Student: The target is a bacterial Activator of Hsp90 ATPase homologue 1/2-like C-terminal domain-containing protein: MRVQNPAARGRTDTASLVVAARPDAVYRAFADPDALITWLPPEGMTGRVLDYDFREGGRYRIELTYEEAAPSGGGKTTGRTDVSAGRFLSLEPGKRIVQSVEFESSDASFAGEMVMTWSFEPLPAGTRITITAENVPPGISQADHDAGLRSSLENLARYLG

The starting minibinder has 83 residues: MKKLKKKGLSAEEEFKLFQKMLEEFADILEEIKDEPIDPEYYKELMEFLESLSSDNFSENYRETIKELYEYLEKKEKEAKKKQ

Structure prediction before any mutation:
């Protein structure tokens, strides 16, 4: 089997949730790093913002730490941590956030650049938030990633509500 | 939607049920966005929203319920103009 199948590494994971808040309020929860780190870590993790320049082309770096035992094999960066970094590729206030994401890992199964898109669709009451993660590293289980994305979305809904 | 009437819920349970209700309404409203709303369906939805407007849920959810109520009233008025 050939190792050079970029399309096979282009797995896309997606999650969606409706929140009560309007698109502007949802967007603001990303702009403030103190707000961001309150909701972004999935259940079972805590987080720390290392860098956060919220503007197009701005860099960011976020550390998530497992509160209990990490998955078998440890976190993506260390035994208990996942550190991700990237840039904001596009910022459309109240509508969309596109960011590159790369994990700081010596494990090749976590290598590669993801593109994460957050879309905010206004509804008669509330906002539908859709996360799409493109080019997801093969070391990340789809089931675990889906659960983590949904956990973060539920935290966001709880934060805003 | 009947599960949303359970009294004595913790704040977390209330959030989860409200979230589920909000998802269901979003789907319903999407299904009817380009069509006149059926009068019996409108009545059912309004009765359900009115039950939520009582003191069954915390104040935090009342604004969202009000927005849903206003949207459905608008849809019903549009349906009557077509008739």
């Amino acid at each position: 089997m050939r190792v050079q199948n970029p399309a096979a590494r282009g797995r896309t994971d997606t999650a969606s949730l409706v929140v009560a808040a309007r698109p502007d309020a949802v967007y603001r929860a990303f702009a403030d790093p103190d707000a961001l780190i309150t909701w972004l870590p999935p259940e079972g993790m805590t987080g720390r913002v290392l860098d956060y320049d919220f503007r197009e082309g701005g860099r960011y770096r976020i550390e998530l730490t497992y509160e209990e035992a990490a998955p078998s094999g440890g976190g993506k960066t260390t035994g208990r941590t996942d550190v991700s970094a990237g840039r904001f590729l596009s910022l459309e206030p109240g509508k969309r956030i596109v960011q590159s994401v790369e994990f700081e890992s010596s494990d090749a199964s976590f290598a590669g650049e993801m593109v994460m898109t957050w879309s905010f669709e206004p509804l008669p009451a509330g906002t539908r938030i859709t996360i799409t993660a493109e080019n997801v590293p093969p070391g990340i289980s789809q089931a675990d990633h889906d659960a983590g994305l949904r956990s973060s979305l539920e935290n966001l809904a709880r934060y805003l509500g | 939607m009947k599960k949303l009437k359970k009294k004595g819920l913790s704040a977390e349970e209330e959030f989860k049920l409200f979230q589920k209700m909000l998802e269901e309404f979003a789907d319903i409203l999407e299904e009817i966005k380009d069509e006149p709303i059926d009068p019996e369906y409108y009545k059912e939805l309004m009765e359900f929203l009115e039950s939520l407007s009582s003191d069954n849920f915390s104040e935090n959810y009342r604004e969202t319920i009000k927005e849903l109520y206003e949207y459905l009233e608008k849809k019903e008025k549009e349906a009557k103009k077509k008739q």

Where do they meet?

Tutor: Binder helix 1 lies along the target's strand at Leu17, Val18 and Val19, and reaches a target helix at Ala157 and Arg158. Binder helix 3 meets target loops at Ala20, Pro124 and Ala125. All structures and binding effects here come from computation rather than experiment. Each design is made from the best so far, which we call the template.

Student: What does L22F do in helix 1?

Tutor: It is expected to make little difference, so the template stays. Binder Leu22 rests against target Val18, Val19 and Ala20, and the larger Phe22 also reaches Ala125. However, the pose shifts, separating binder Leu68 from Ala125 and breaking binder Glu12's salt bridge to target Arg158. Gains and losses may cancel.

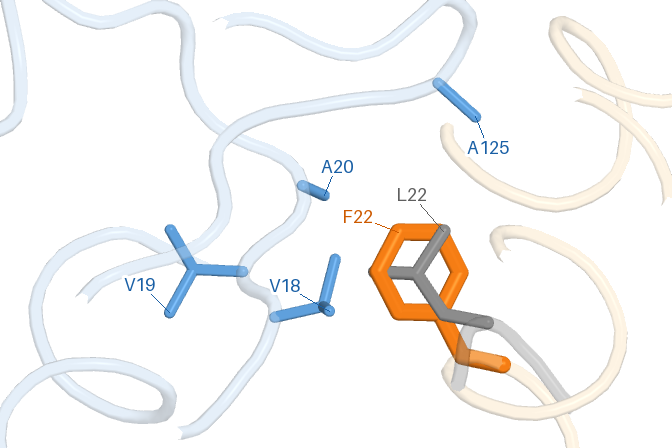
L22F, with the old side chain gray, the new one orange, and target Val18, Val19, Ala20 and Ala125 blue. Dashes in these pictures mark polar contacts in a single prediction; only those that persist from model to model count as bonds in the text.

Student: And K16M, in the same helix?

Tutor: The modelled interface holds about level, and the edit is dropped. Binder Lys16 sits near the similarly positive target Arg158. Methionine removes that repulsion but only grazes the arginine, apparently offering little of its own.

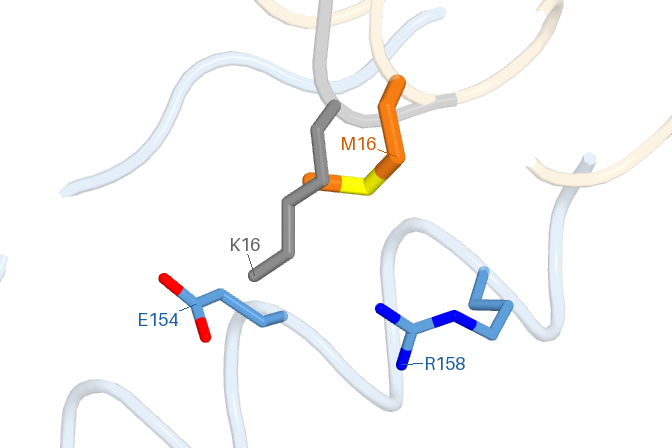
K16M beside target Glu154 and Arg158.

Student: What about A26R?

Tutor: That is expected to hurt badly. Binder Ala26, in helix 1, sits against target Val18, whereas the Arg26 design has no reliable pose. A long, charged side chain probably fits poorly where a methyl group meets a nonpolar surface.

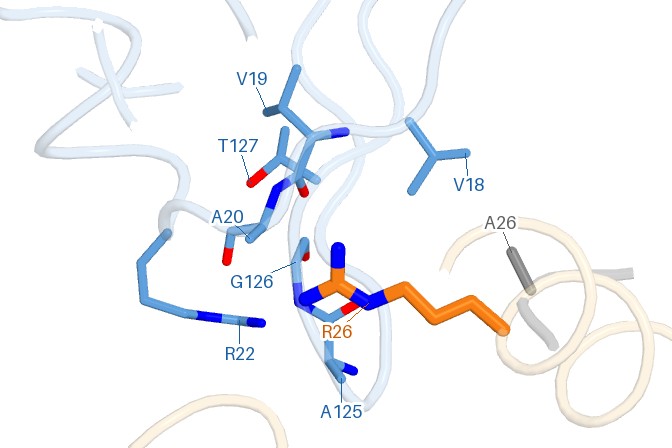
A26R laid onto the template's pose, near target Val18, Ala20 and Ala125.

Student: How does E67I fare in helix 3?

Tutor: The modelled interface improves, and this design becomes the template. Both Glu67 and Ile67 touch target Ala125, but a hydrocarbon side chain plausibly suits alanine better than a carboxylate does. Elsewhere, binder Phe15 gains contact with target Glu154, and binder Gln19 with target Leu17.

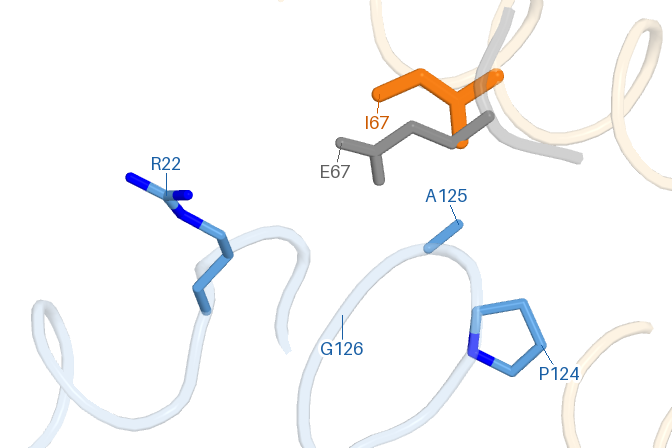
E67I with target Arg22, Pro124, Ala125 and Gly126.

Student: What happens with E23G in helix 1?

Tutor: Little change is expected, and the template keeps Glu23. That residue lies against target Leu17 and Val18, hydrogen-bonds to the Val18 backbone and pairs with Arg128. Glycine merely brushes Val18. The contacts don't explain why losing so much costs so little.

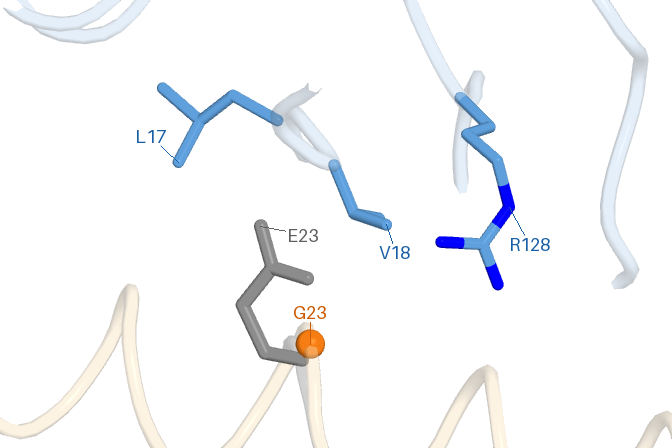
E23G beside target Leu17, Val18 and Arg128.

Student: And F15V?

Tutor: The modelled interface deteriorates. From helix 1, binder Phe15 covers target Glu154, Ala157 and Arg158, while Val15 makes no lasting contact, probably because it is too short. Binder Lys16 also loses a salt bridge to Glu154. New hydrogen bonds from binder Ser58 to the target backbone apparently don't compensate, so Phe15 stays.

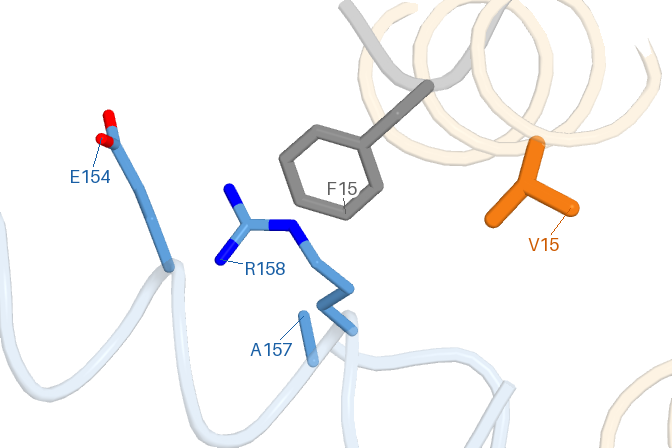
F15V with target Glu154, Ala157 and Arg158.

Student: What comes of Q19D/L22Y?

Tutor: The pair is expected to hurt severely. In the template's helix 1, Gln19 touches target Leu17 and hydrogen-bonds to the Val18 backbone, while Leu22 covers Val18 through Ala20. The edited binder cannot be placed with confidence. Aspartate lacks glutamine's hydrogen-bond donor, and tyrosine brings a hydroxyl to a nonpolar patch, so either could be responsible.

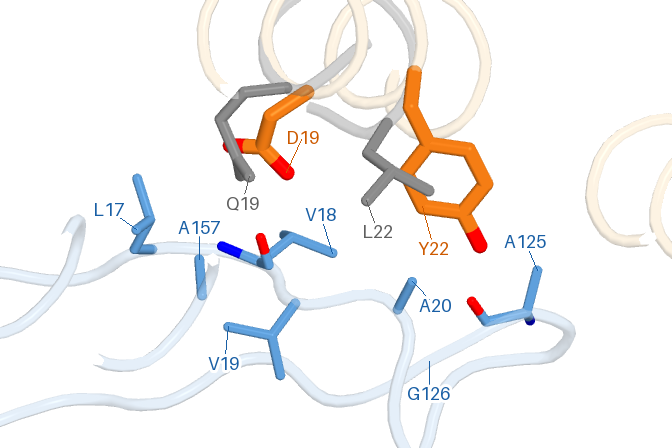
Q19D/L22Y laid onto the template's pose, near target Leu17, Val18, Val19 and Ala20.

Student: How about L29E, further along helix 1?

Tutor: It leaves the modelled interface about as good as before, and isn't kept. Binder Glu29 touches target Pro124 just as Leu29 does. Perhaps its methylene groups supply the contact while its charge faces water.

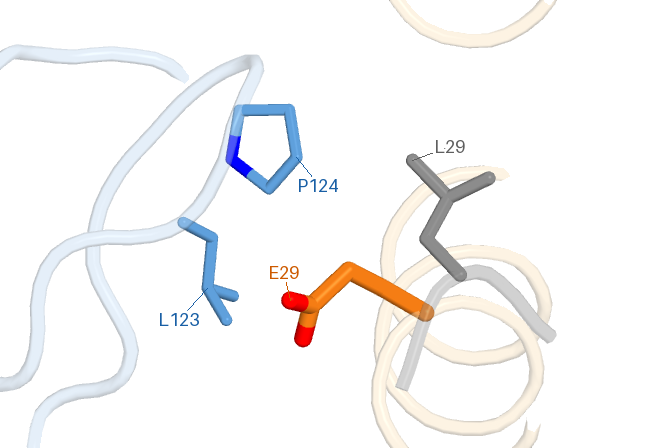
L29E beside target Leu123 and Pro124.

Student: What does E12D/L22W do?

Tutor: The modelled interface deteriorates sharply. In the template, binder Glu12 only skims target Arg158, while Leu22 sits against the strand. With both edits, no dependable pose emerges. Tryptophan may be too bulky there, though its effect can't be separated from that of the shorter aspartate.

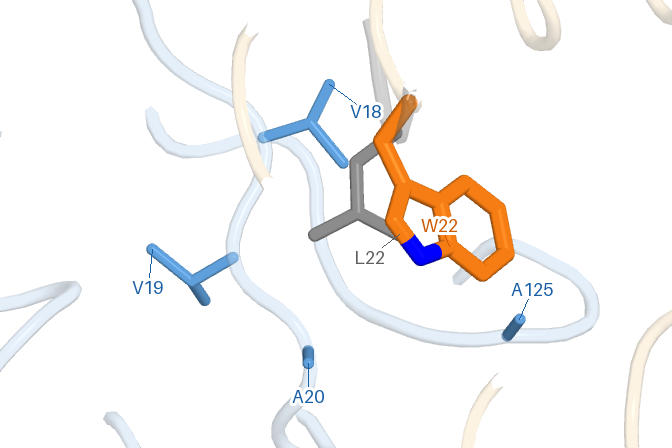
L22W laid onto the template's pose, with target Val18, Val19, Ala20 and Ala125.

Student: And L22I?

Tutor: It is expected to hurt greatly. Binder Leu22's fit against target Val18, Val19 and Ala20 gives way to an uncertain pose. Isoleucine matches leucine in size, so shape is the likely cause: it branches right beside the backbone, which neither leucine nor phenylalanine does.

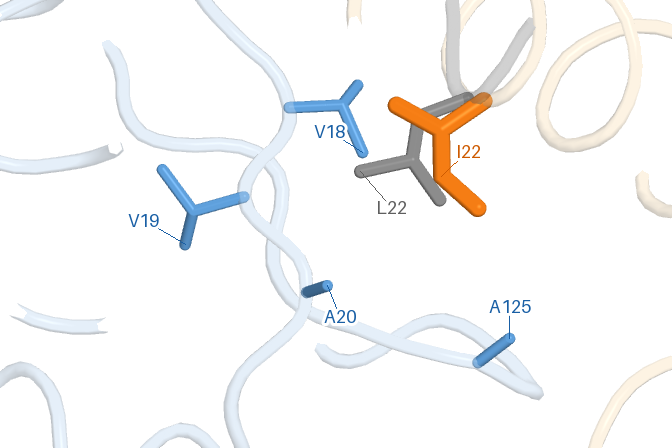
L22I with target Val18, Val19, Ala20 and Ala125.

Student: What about T64I in helix 3?

Tutor: Here the modelled interface deteriorates steeply. Binder Thr64 nestles against target Ala20, but Ile64 leaves the binder without a trustworthy placement. The extra bulk or the missing hydroxyl could be to blame.

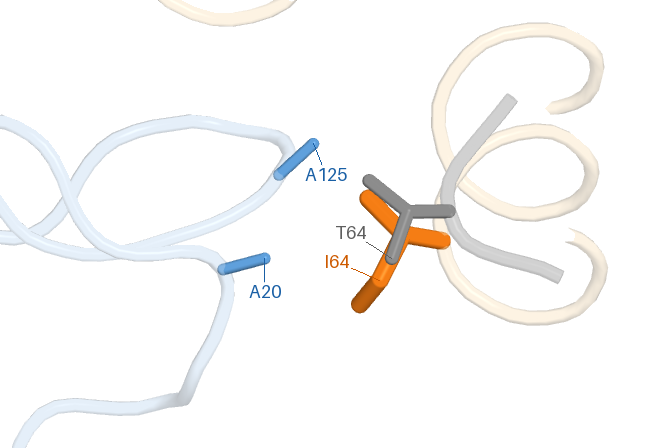
T64I near target Ala20 and Ala125.

Student: How does F15K/E23Y turn out?

Tutor: Together they are expected to hurt a great deal, so the template still carries only E67I. Binder Phe15 normally meets the target helix and Glu23 the strand, but this design has no convincing pose. Lysine would replace a ring with a positive charge near target Arg158, and tyrosine would forfeit the salt bridge to target Arg128. Neither edit is isolated here.

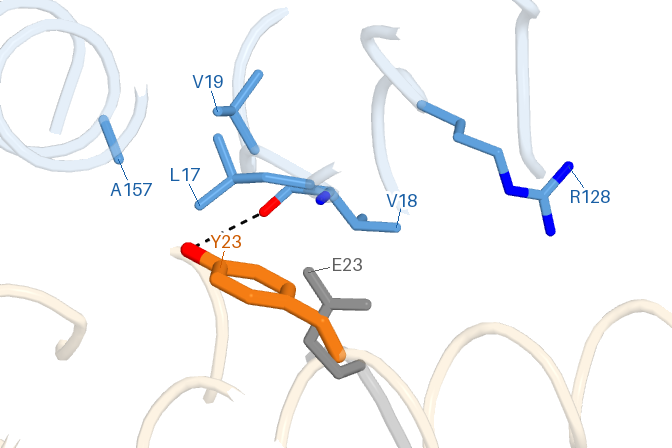
E23Y with target Leu17, Val18, Val19 and Arg128.

Student: And L22F/Y61R?

Tutor: The modelled interface improves greatly, making this the template. Binder Phe22 keeps leucine's contacts and adds target Ala125. In helix 3, Tyr61 hardly reaches target Gly161, and Arg61 only grazes Gly161 and Ala20. Its neighbours do more: binder Asn60 now meets target Ala21 and hydrogen-bonds to the Leu160 backbone, and binder Glu63 meets target Arg22, although binder Lys16 loses its salt bridge.

Student: Which edit deserves the credit?

Tutor: That is unresolved. L22F alone is neutral in the starting design, which lacks Ile67, and Y61R has no design of its own. They may act together to settle helix 3 against the target.

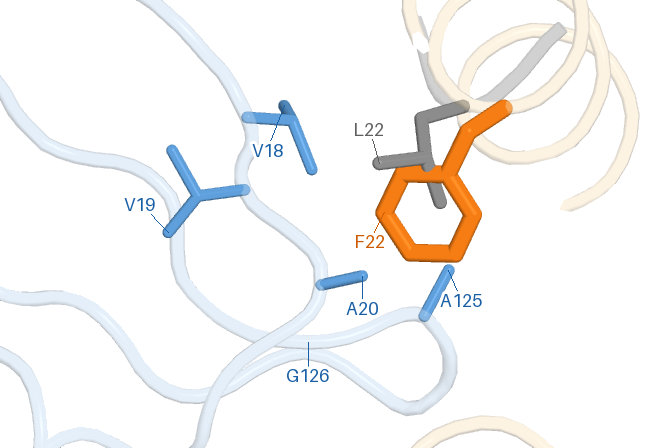
L22F with target Val18, Val19, Ala20, Ala125 and Gly126.

Student: What follows from A26I/N60K?

Tutor: This design is expected to hurt considerably, and is set aside. Binder Ile26 keeps alanine's contact with target Val18 and adds Leu123. But Lys60 scarcely reaches target Leu160, giving up Asn60's hydrogen bond and Ala21 contact. Binder Glu63 also leaves target Arg22, and binder Thr64 loses a hydrogen bond to the Ala21 backbone, suggesting that helix 3 is disturbed.

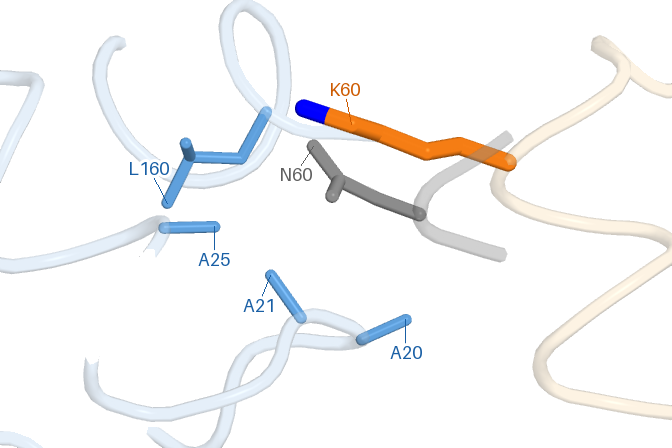
N60K near target Ala20, Ala21, Ala25 and Leu160.

Student: And N60K by itself?

Tutor: The modelled interface again deteriorates sharply, so the template keeps Asn60. This time Lys60 retains the hydrogen bond to target Leu160 and touches Gly161, but still loses Ala21. Binder Glu63 loses its salt bridge to target Arg22, and binder Thr64 its hydrogen bond to the target's Ala20 backbone. This edit alone suffices for a large setback, perhaps because compact asparagine lets its neighbours approach the target.

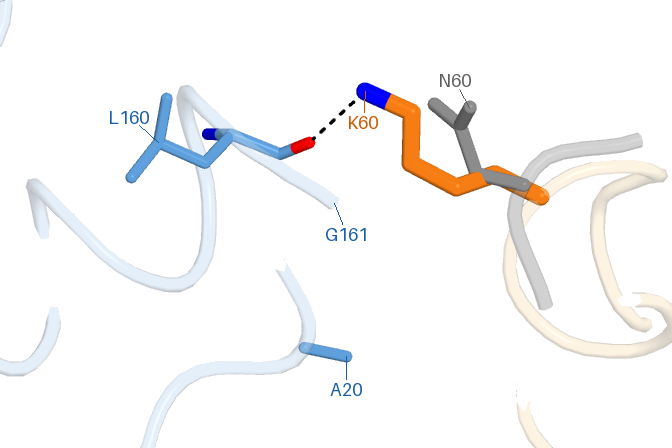
N60K, with the old binder laid onto the new pose, near target Ala20, Leu160 and Gly161.

Student: Which design is best overall?

Tutor: The one carrying L22F/Y61R/E67I, whose interface is confidently predicted and far better than the starting one: MKKLKKKGLSAEEEFKLFQKMFEEFADILEEIKDEPIDPEYYKELMEFLESLSSDNFSENRRETIKILYEYLEKKEKEAKKKQ

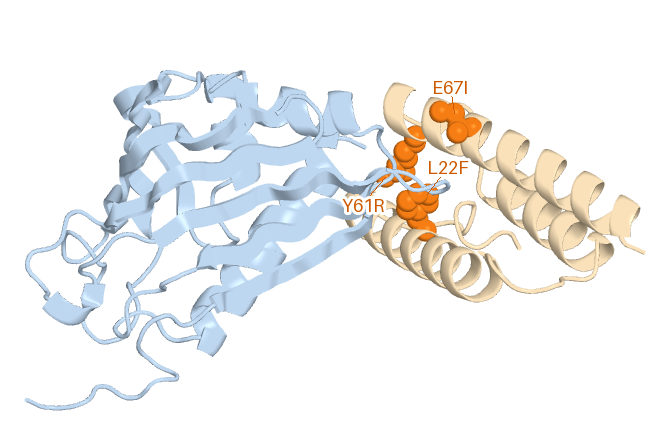
The final complex, with the target pale blue, the binder pale orange and the L22F/Y61R/E67I side chains as orange spheres.

Student: So what does this target want from a binder?

Tutor: The predictions favor closely fitted nonpolar side chains on helix 1: Phe15 against target Ala157 and Arg158, Phe22 across target Val18 through Ala20 and Ala125, and small Ala26 against Val18. Binder Gln19 adds a hydrogen bond to the strand's backbone.

On helix 3, they favor compact, polar Asn60 and Thr64 for bonding to the target backbone, with Glu63 opposite target Arg22. Ile67 is expected to help, although it isn't among the final design's main contacts, and Arg61 is supported only alongside Phe22. Binder positions 16, 23 and 29 tolerate their single edits without gain.

The predictions argue against valine at binder position 15, isoleucine at 22 or 64, and long, positive side chains at 26 or 60. Tyrosine and tryptophan at 22 also look risky, though each appears only with a second edit.